Client: What are the two sequences?

Consultant: The target, a Streptomyces protein of the nuclear transport factor 2 family: MLLSGTALGFPSESKTAGVGVVPAATGAPSAPSPSPDTEGAAQTPEEQRNSAAVREAFQRWEGGGSFYDILTDDAVWTITGSSPIAGTYTSRQQFLDEAIEPLSERLSVFVKPTVRGLWVDGDTVFAQWDGHGVAKDGQPYDNTYSWILHMKDGRVTSAVAFFESSVVTDLWERVPGSN

The starting design, a 77-residue minibinder: MISPEDKKAMKKMFLYKAQNGKDESAFEFVRLFIRLRRESPHDPGSDEDSRFLRELLIILVKFNIIPFEEMEEILKQ

Here is the predicted structure of the unmutated complex.
Amino acid sequence: MLLSGTALGFPSESKTAGVGVVPAATGAPSAPSPSPDTEGAAQTPEEQRNSAAVREAFQRWEGGGSFYDILTDDAVWTITGSSPIAGTYTSRQQFLDEAIEPLSERLSVFVKPTVRGLWVDGDTVFAQWDGHGVAKDGQPYDNTYSWILHMKDGRVTSAVAFFESSVVTDLWERVPGSN
Amino acid sequence: MISPEDKKAMKKMFLYKAQNGKDESAFEFVRLFIRLRRESPHDPGSDEDSRFLRELLIILVKFNIIPFEEMEEILKQ
Repeated sequence: MLLSGTALGFPSESKTAGVGVVPAATGAPSAPSPSPDTEGAAQTPEEQRNSAAVREAFQRWEGGGSFYDILTDDAVWTITGSSPIAGTYTSRQQFLDEAIEPLSERLSVFVKPTVRGLWVDGDTVFAQWDGHGVAKDGQPYDNTYSWILHMKDGRVTSAVAFFESSVVTDLWERVPGSN
Repeated sequence: MISPEDKKAMKKMFLYKAQNGKDESAFEFVRLFIRLRRESPHDPGSDEDSRFLRELLIILVKFNIIPFEEMEEILKQ
């Protein structure tokens, strides 16, 4: 399962979060080449590897897989702002179960990312991307995201995520969870 | 929370993008940061966060991406 919503509608590799959200994202690959913004600033071999790993994770997501396979098991993910999923998650599984799965339950078409920019400085990758999906009430779900990703050995060990909180709050108000 | 090291890296990215032309994705970082600060009043007076926001806005003014008056309005909020 894949696709962030914009609100973070990602597939989950859940333990019994068997909320069963199968990635229903269409697997059609997005355009094969990133824009020039996604190539900026990588100067060292380490920076090139970090940038490539994150780009590959976005490409996997665009093709129907999961971005979050790049996370270590104990990755720390902080969602800033005031949305219902704001907070700090201290493992990949907690993040999938407590942020991604609740979002995915509210979507009929999972979010497809469009990367606008990808920059790297040492082991830190900045990603700016837009997400589009469809909520279960039939309305579009659109958000914009800024991620700060910290890399080690080709994986993400922590992240800070920014997006428009009001879009997620509105989604929660329009589409209740399954309980 | 944005660590001091991440703040430095982000400012470096801003300068690079501003020096090499207008880049809406860099401005989206600032727009999101501003909006989220207003939505999270539990830490409204962090001097470091306010100083960092000012540094980013000064870059945008210096490169004529926003007018100085807009920076002042943002900082009043």

Client: Where do they meet?

Consultant: The binder's first two helices lie across target strands bearing Trp119, Phe126, Ile148 and Phe162, bordered by the charged Arg116, Asp121 and Glu164. All structures and binding effects here are computed predictions, not measurements. Each trial mutates the incumbent, the best binder so far.

Client: Would valine in place of Phe29 bind less well than the starting design?

Consultant: Yes, less well, by prediction. The phenylalanine rests against target Ser146, whereas valine only grazes Ser146 and Gln128, probably too short to fill the space.

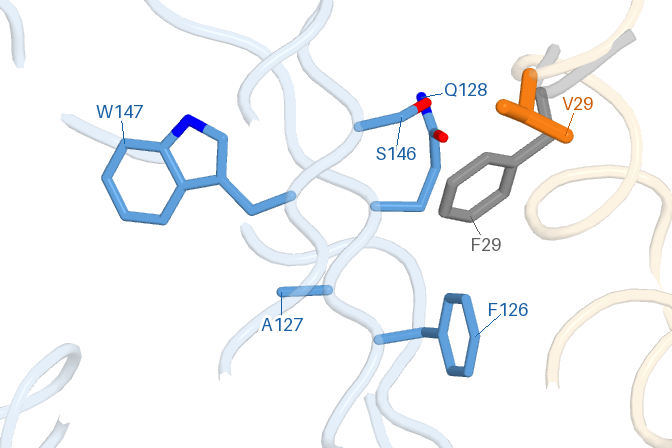
Valine in place of Phe29 near Gln128 and Ser146, with the old side chain gray, the new one orange and target residues blue. Each close-up shows one of several predicted models, with close polar atoms joined by dashes; the text goes by what most predictions agree on, which may be fewer bonds.

Client: Does glutamate in place of Asp23, with glycine in place of Glu39, gain or lose affinity?

Consultant: It loses predicted affinity. Position 23 makes no steady contact either way. Glu39's hydrogen bond to target Ser165 gives way to a backbone bond to Ser82, and some packing elsewhere disappears. Glycine may also loosen the helix.

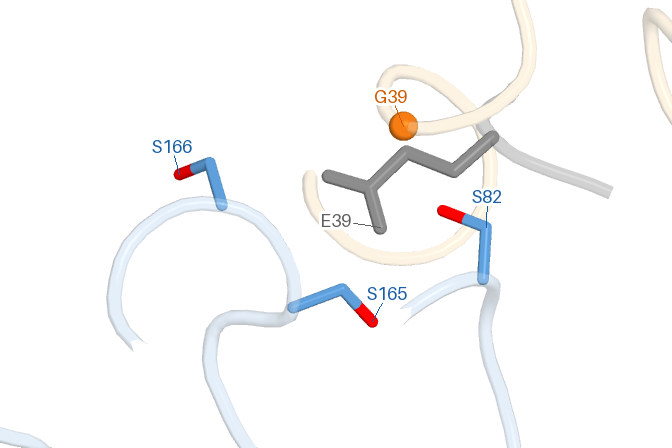
Glycine in place of Glu39, near target Ser82 and Ser165.

Client: With glutamate in place of Asp6 and isoleucine in place of Glu28, is the binder stronger or weaker?

Consultant: Stronger in the model, so this becomes the incumbent. Glu6 keeps aspartate's contacts with target Ile148 and His150, while position 28 moves from target Gln128 to Arg116. The pose shifts, and binder Arg31 gains a salt bridge to target Glu164. Neither mutation can take the credit alone.

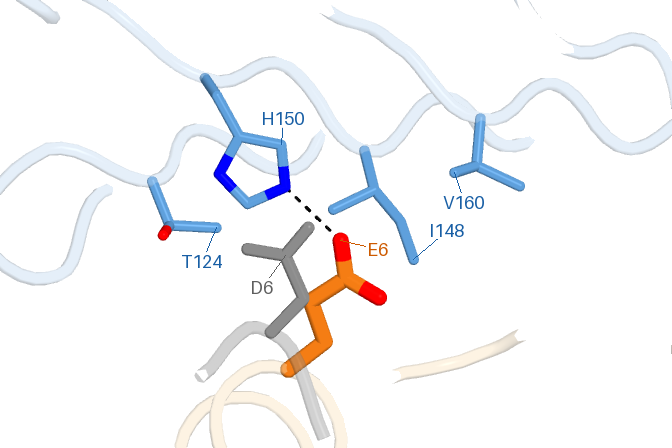
Glutamate in place of Asp6, near target Ile148 and His150.

Client: What is the net effect of lysine in place of Glu6, glutamate in place of Arg35 and aspartate in place of Ile65?

Consultant: A large predicted loss, with no reliable pose. Glu6 hydrogen-bonds to target His150, Arg35 pairs with target Glu164, and Ile65 has no steady contact. Setting an acid opposite Glu164 is one plausible cause.

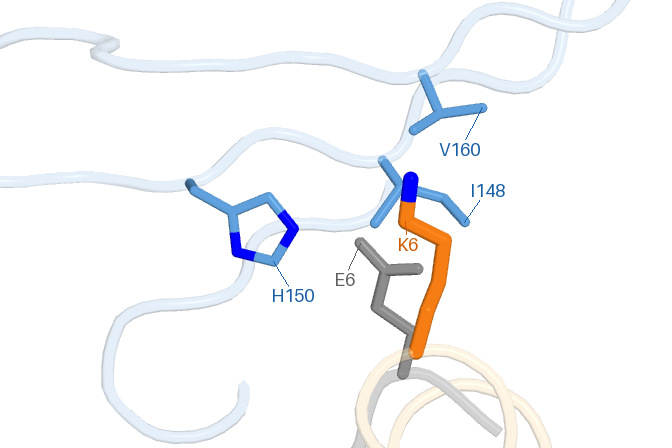
Lysine in place of Glu6, laid onto the incumbent's pose near target Ile148 and His150.

Client: Would leucine in place of Phe27 bind better or worse?

Consultant: Better, the prediction says, and it is carried forward. Neither side chain steadily touches the target, so the effect seems indirect. The binder resettles, bringing Ile28 against target Gln128 and Phe29 against Phe126, while its Glu6 leaves His150.

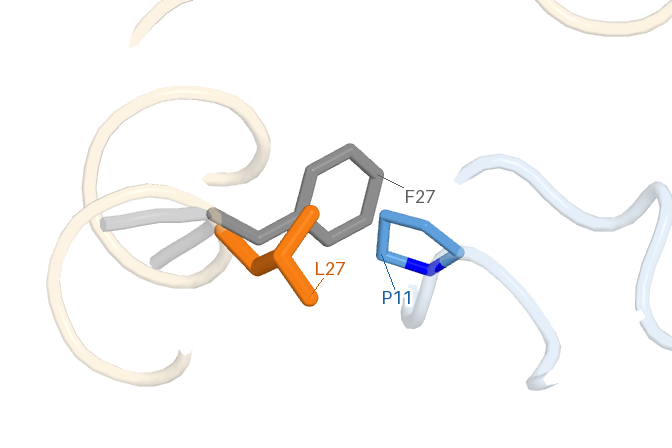
Leucine in place of Phe27 near target Pro11, with the old binder laid onto the new pose.

Client: How does phenylalanine in place of Glu24 affect the favourability of binding?

Consultant: The computed favourability drops sharply. Glu24 forms a salt bridge with target Arg116, while the ring finds no steady partner, and binder Ile28 loses Arg116 too. That charge pair probably helps position the second helix.

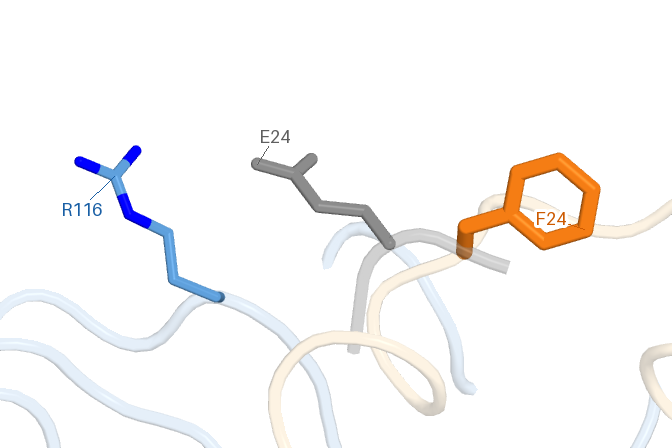
Phenylalanine in place of Glu24, near target Arg116.

Client: Would serine in place of Leu32, with isoleucine in place of Leu36, bind less well?

Consultant: Yes, far less well, as modelled. Leu32 nestles against target Thr144, Phe162, Phe163 and Glu164; serine merely brushes Thr144 and Ser146. Position 36 keeps target Phe162 but loses Thr80. Thinner packing is the likely cost.

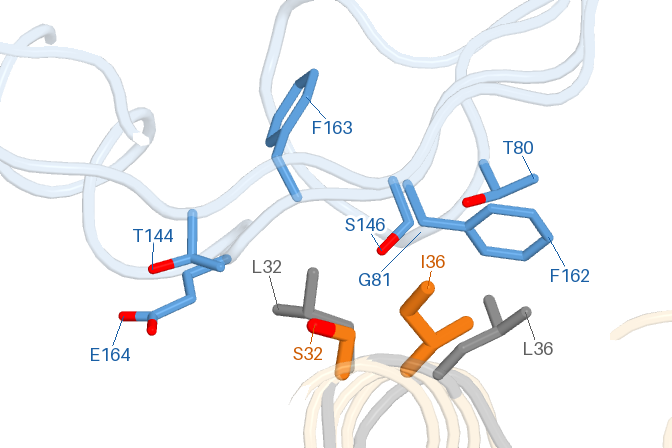
Serine in place of Leu32 and isoleucine in place of Leu36, near target Thr80, Thr144 and Phe162.

Client: Is affinity gained or lost with valine in place of Lys17, isoleucine in place of Leu32 and glutamate in place of Pro67?

Consultant: Much is predicted to be lost, and the binder cannot be placed with confidence. Lys17 lies on target Trp119, Leu32 fills its niche, and Pro67 makes no steady contact. Valine and isoleucine branch close to the backbone, which may suit these helical sites poorly.

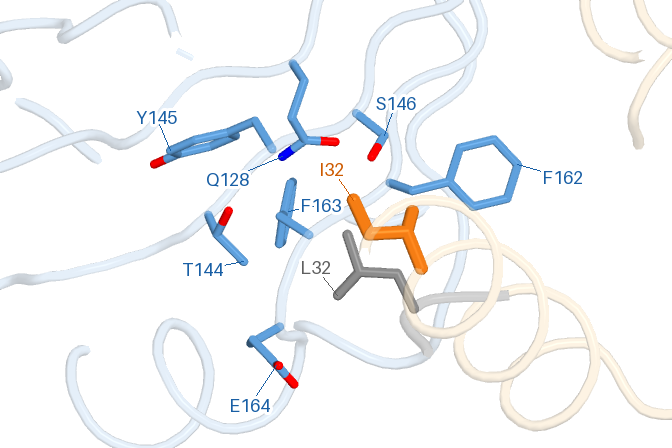
Isoleucine in place of Leu32, laid onto the incumbent's pose near target Thr144 and Phe162.

Client: Do tyrosine in place of Lys12 and lysine in place of Arg35 make a stronger binder or a weaker one?

Consultant: A much weaker one by prediction, with no dependable pose. The original residues form salt bridges with target Asp121 and Glu164, respectively. Tyrosine removes one charge and lysine shortens the other's reach; either could matter.

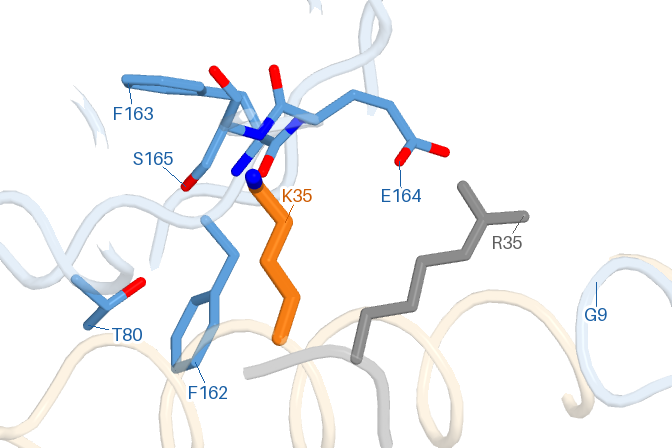
Lysine in place of Arg35, laid onto the incumbent's pose near target Glu164.

Client: What is the net effect of valine in place of Leu32?

Consultant: A large computed loss. Of leucine's partners, valine retains only target Phe162, and the shifted binder loses its salt bridge from Glu24 to target Arg116. This lone mutation suggests that position 32 needs reach.

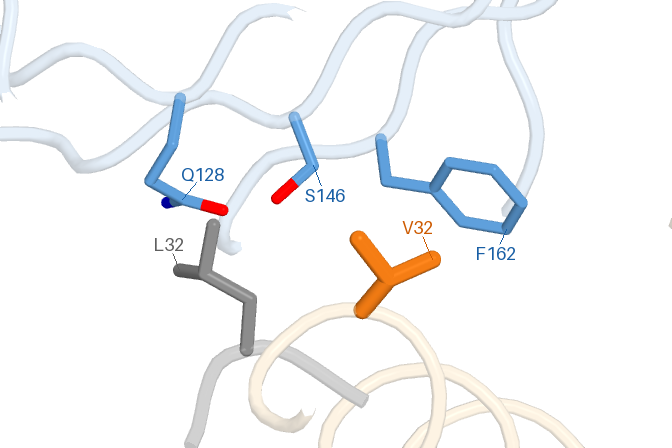
Valine in place of Leu32 near target Phe162, with the old binder laid onto the new pose.

Client: Would valine in place of Phe29, with proline in place of Phe63, bind better or worse?

Consultant: Far worse in the model, which finds no convincing pose. Phe29 by now touches target Phe126, Ser146, Ile148 and Phe162, a patch valine is unlikely to span. Phe63 has no steady contact, but proline could disrupt the binder's third helix.

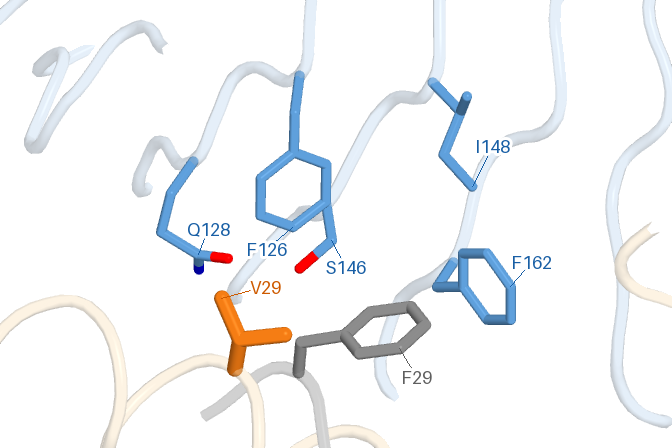
Valine in place of Phe29, near target Phe126, Ile148 and Phe162.

Client: How is the favourability of binding affected by isoleucine in place of Phe33?

Consultant: It is predicted to fall steeply. Phe33 lies against target Phe162; isoleucine holds no steady contact, and the pose moves. This ring-to-ring contact apparently needs more than hydrophobicity.

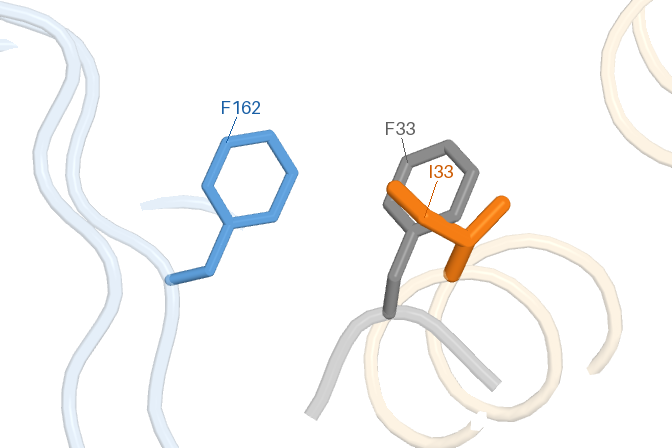
Isoleucine in place of Phe33, near target Phe162.

Client: Would tryptophan in place of Glu6 bind less well?

Consultant: Yes, much less well, by prediction, and no trustworthy pose emerges. Glu6 now touches only target Ile148, which hardly explains so large an effect. The bulky ring may simply not fit.

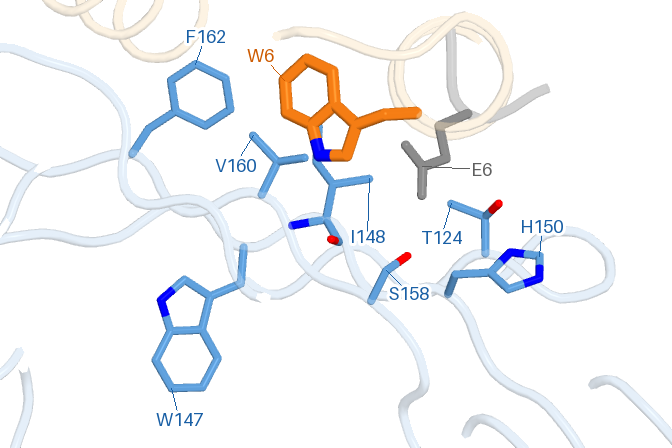
Tryptophan in place of Glu6, laid onto the incumbent's pose near target Ile148 and His150.

Client: Does tryptophan in place of Phe29 gain or lose affinity?

Consultant: It loses modelled affinity. Tryptophan keeps phenylalanine's partners and adds target Gln128, but the pose shifts, and binder Ile2, Ala9 and Ser25 each lose a contact while others form. With valine also worse, phenylalanine seems the best-fitting size.

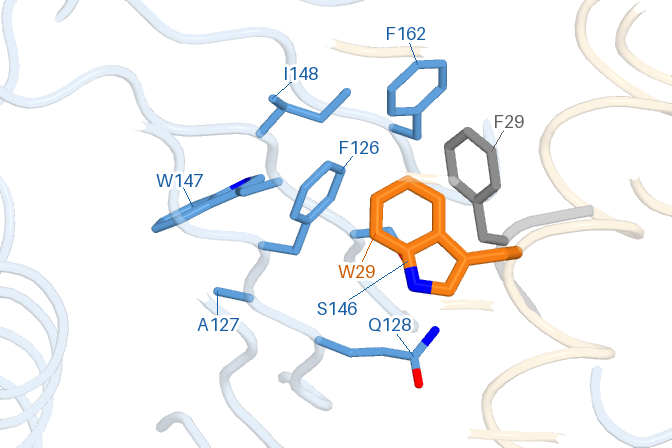
Tryptophan in place of Phe29, near target Phe126, Gln128 and Phe162.

Client: Is the binder stronger or weaker with tyrosine in place of Leu36?

Consultant: Stronger, as predicted, making it the new incumbent. Like leucine, tyrosine meets target Thr80 and Phe162, and its ring may cover them better. Binder Ile2 also gains target Val160, and Glu39 hydrogen-bonds to target Ser165.

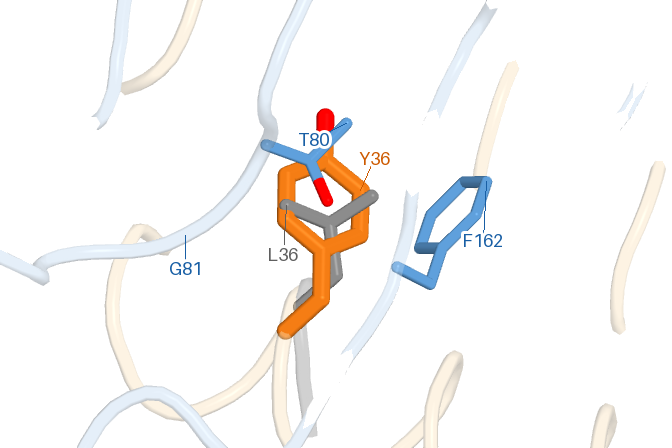
Tyrosine in place of Leu36, near target Thr80 and Phe162.

Client: What is the net effect of isoleucine in place of Val30 and glutamine in place of Glu73?

Consultant: Essentially none is predicted, so the incumbent stays. Neither position steadily touches the target before or after. A salt bridge appears between binder Lys22 and target Glu39, without evident benefit.

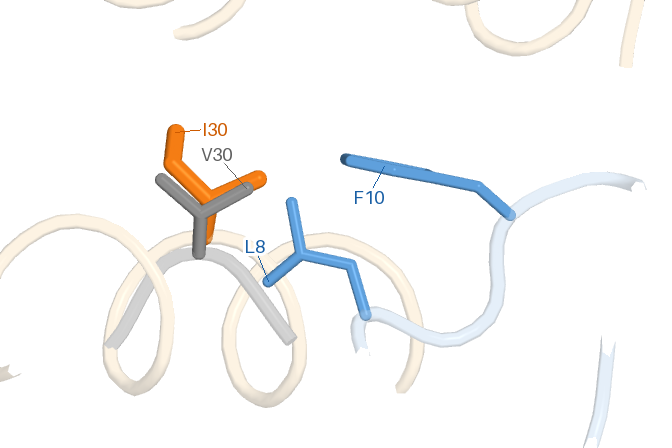
Isoleucine in place of Val30, near target Leu8 and Phe10.

Client: Would isoleucine in place of Met13, methionine in place of Lys17 and histidine in place of Leu32 bind better or worse?

Consultant: Better in the model, and all three are kept. Ile13 retains target Trp119 and Phe126 and adds Val120 and Asp121. Met17 adds target Phe126 to lysine's contact with Trp119. His32 preserves most of leucine's packing while hydrogen-bonding to target Ser146, Glu164 and the Thr144 backbone. It seems to offer both reach and polarity, though no mutation's share is isolated.

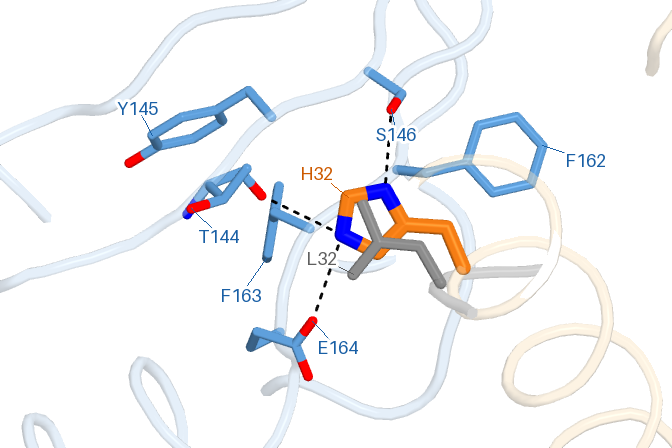
Histidine in place of Leu32, near target Thr144, Ser146 and Glu164.

Client: Which design is best overall?

Consultant: That last one, predicted to bind far better than the start, with a confidently modelled interface. It carries Glu6, Ile13, Met17, Leu27, Ile28, His32 and Tyr36: MISPEEKKAMKKIFLYMAQNGKDESALIFVRHFIRYRRESPHDPGSDEDSRFLRELLIILVKFNIIPFEEMEEILKQ

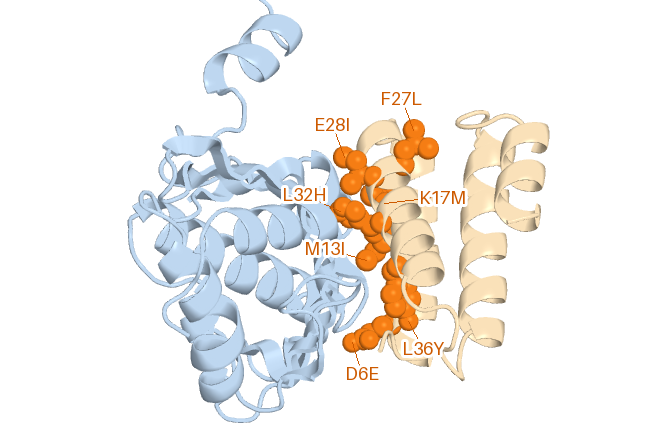
The final complex, with the target pale blue, the binder pale orange and side chains that differ from the start as orange spheres.

Client: What does this target want from a binder?

Consultant: The predictions favor a hydrophobic centre: binder Phe29 over target Phe126, Ile148 and Phe162, with Phe33 and Tyr36 also against Phe162. Nonpolar residues at binder positions 13 and 17 appear to suit target Trp119 and Phe126. Position 32 needs reach, from leucine or from a histidine that also hydrogen-bonds. At the rim, they favor binder Glu24 opposite target Arg116 and, less certainly, Arg35 opposite Glu164 and Lys12 near Asp121. Away from the contacts, leucine is preferred to phenylalanine at 27.

They disfavor short or beta-branched residues at binder positions 29, 32 and 33, tryptophan at 6 or 29, and trading the charge at 24 for a ring.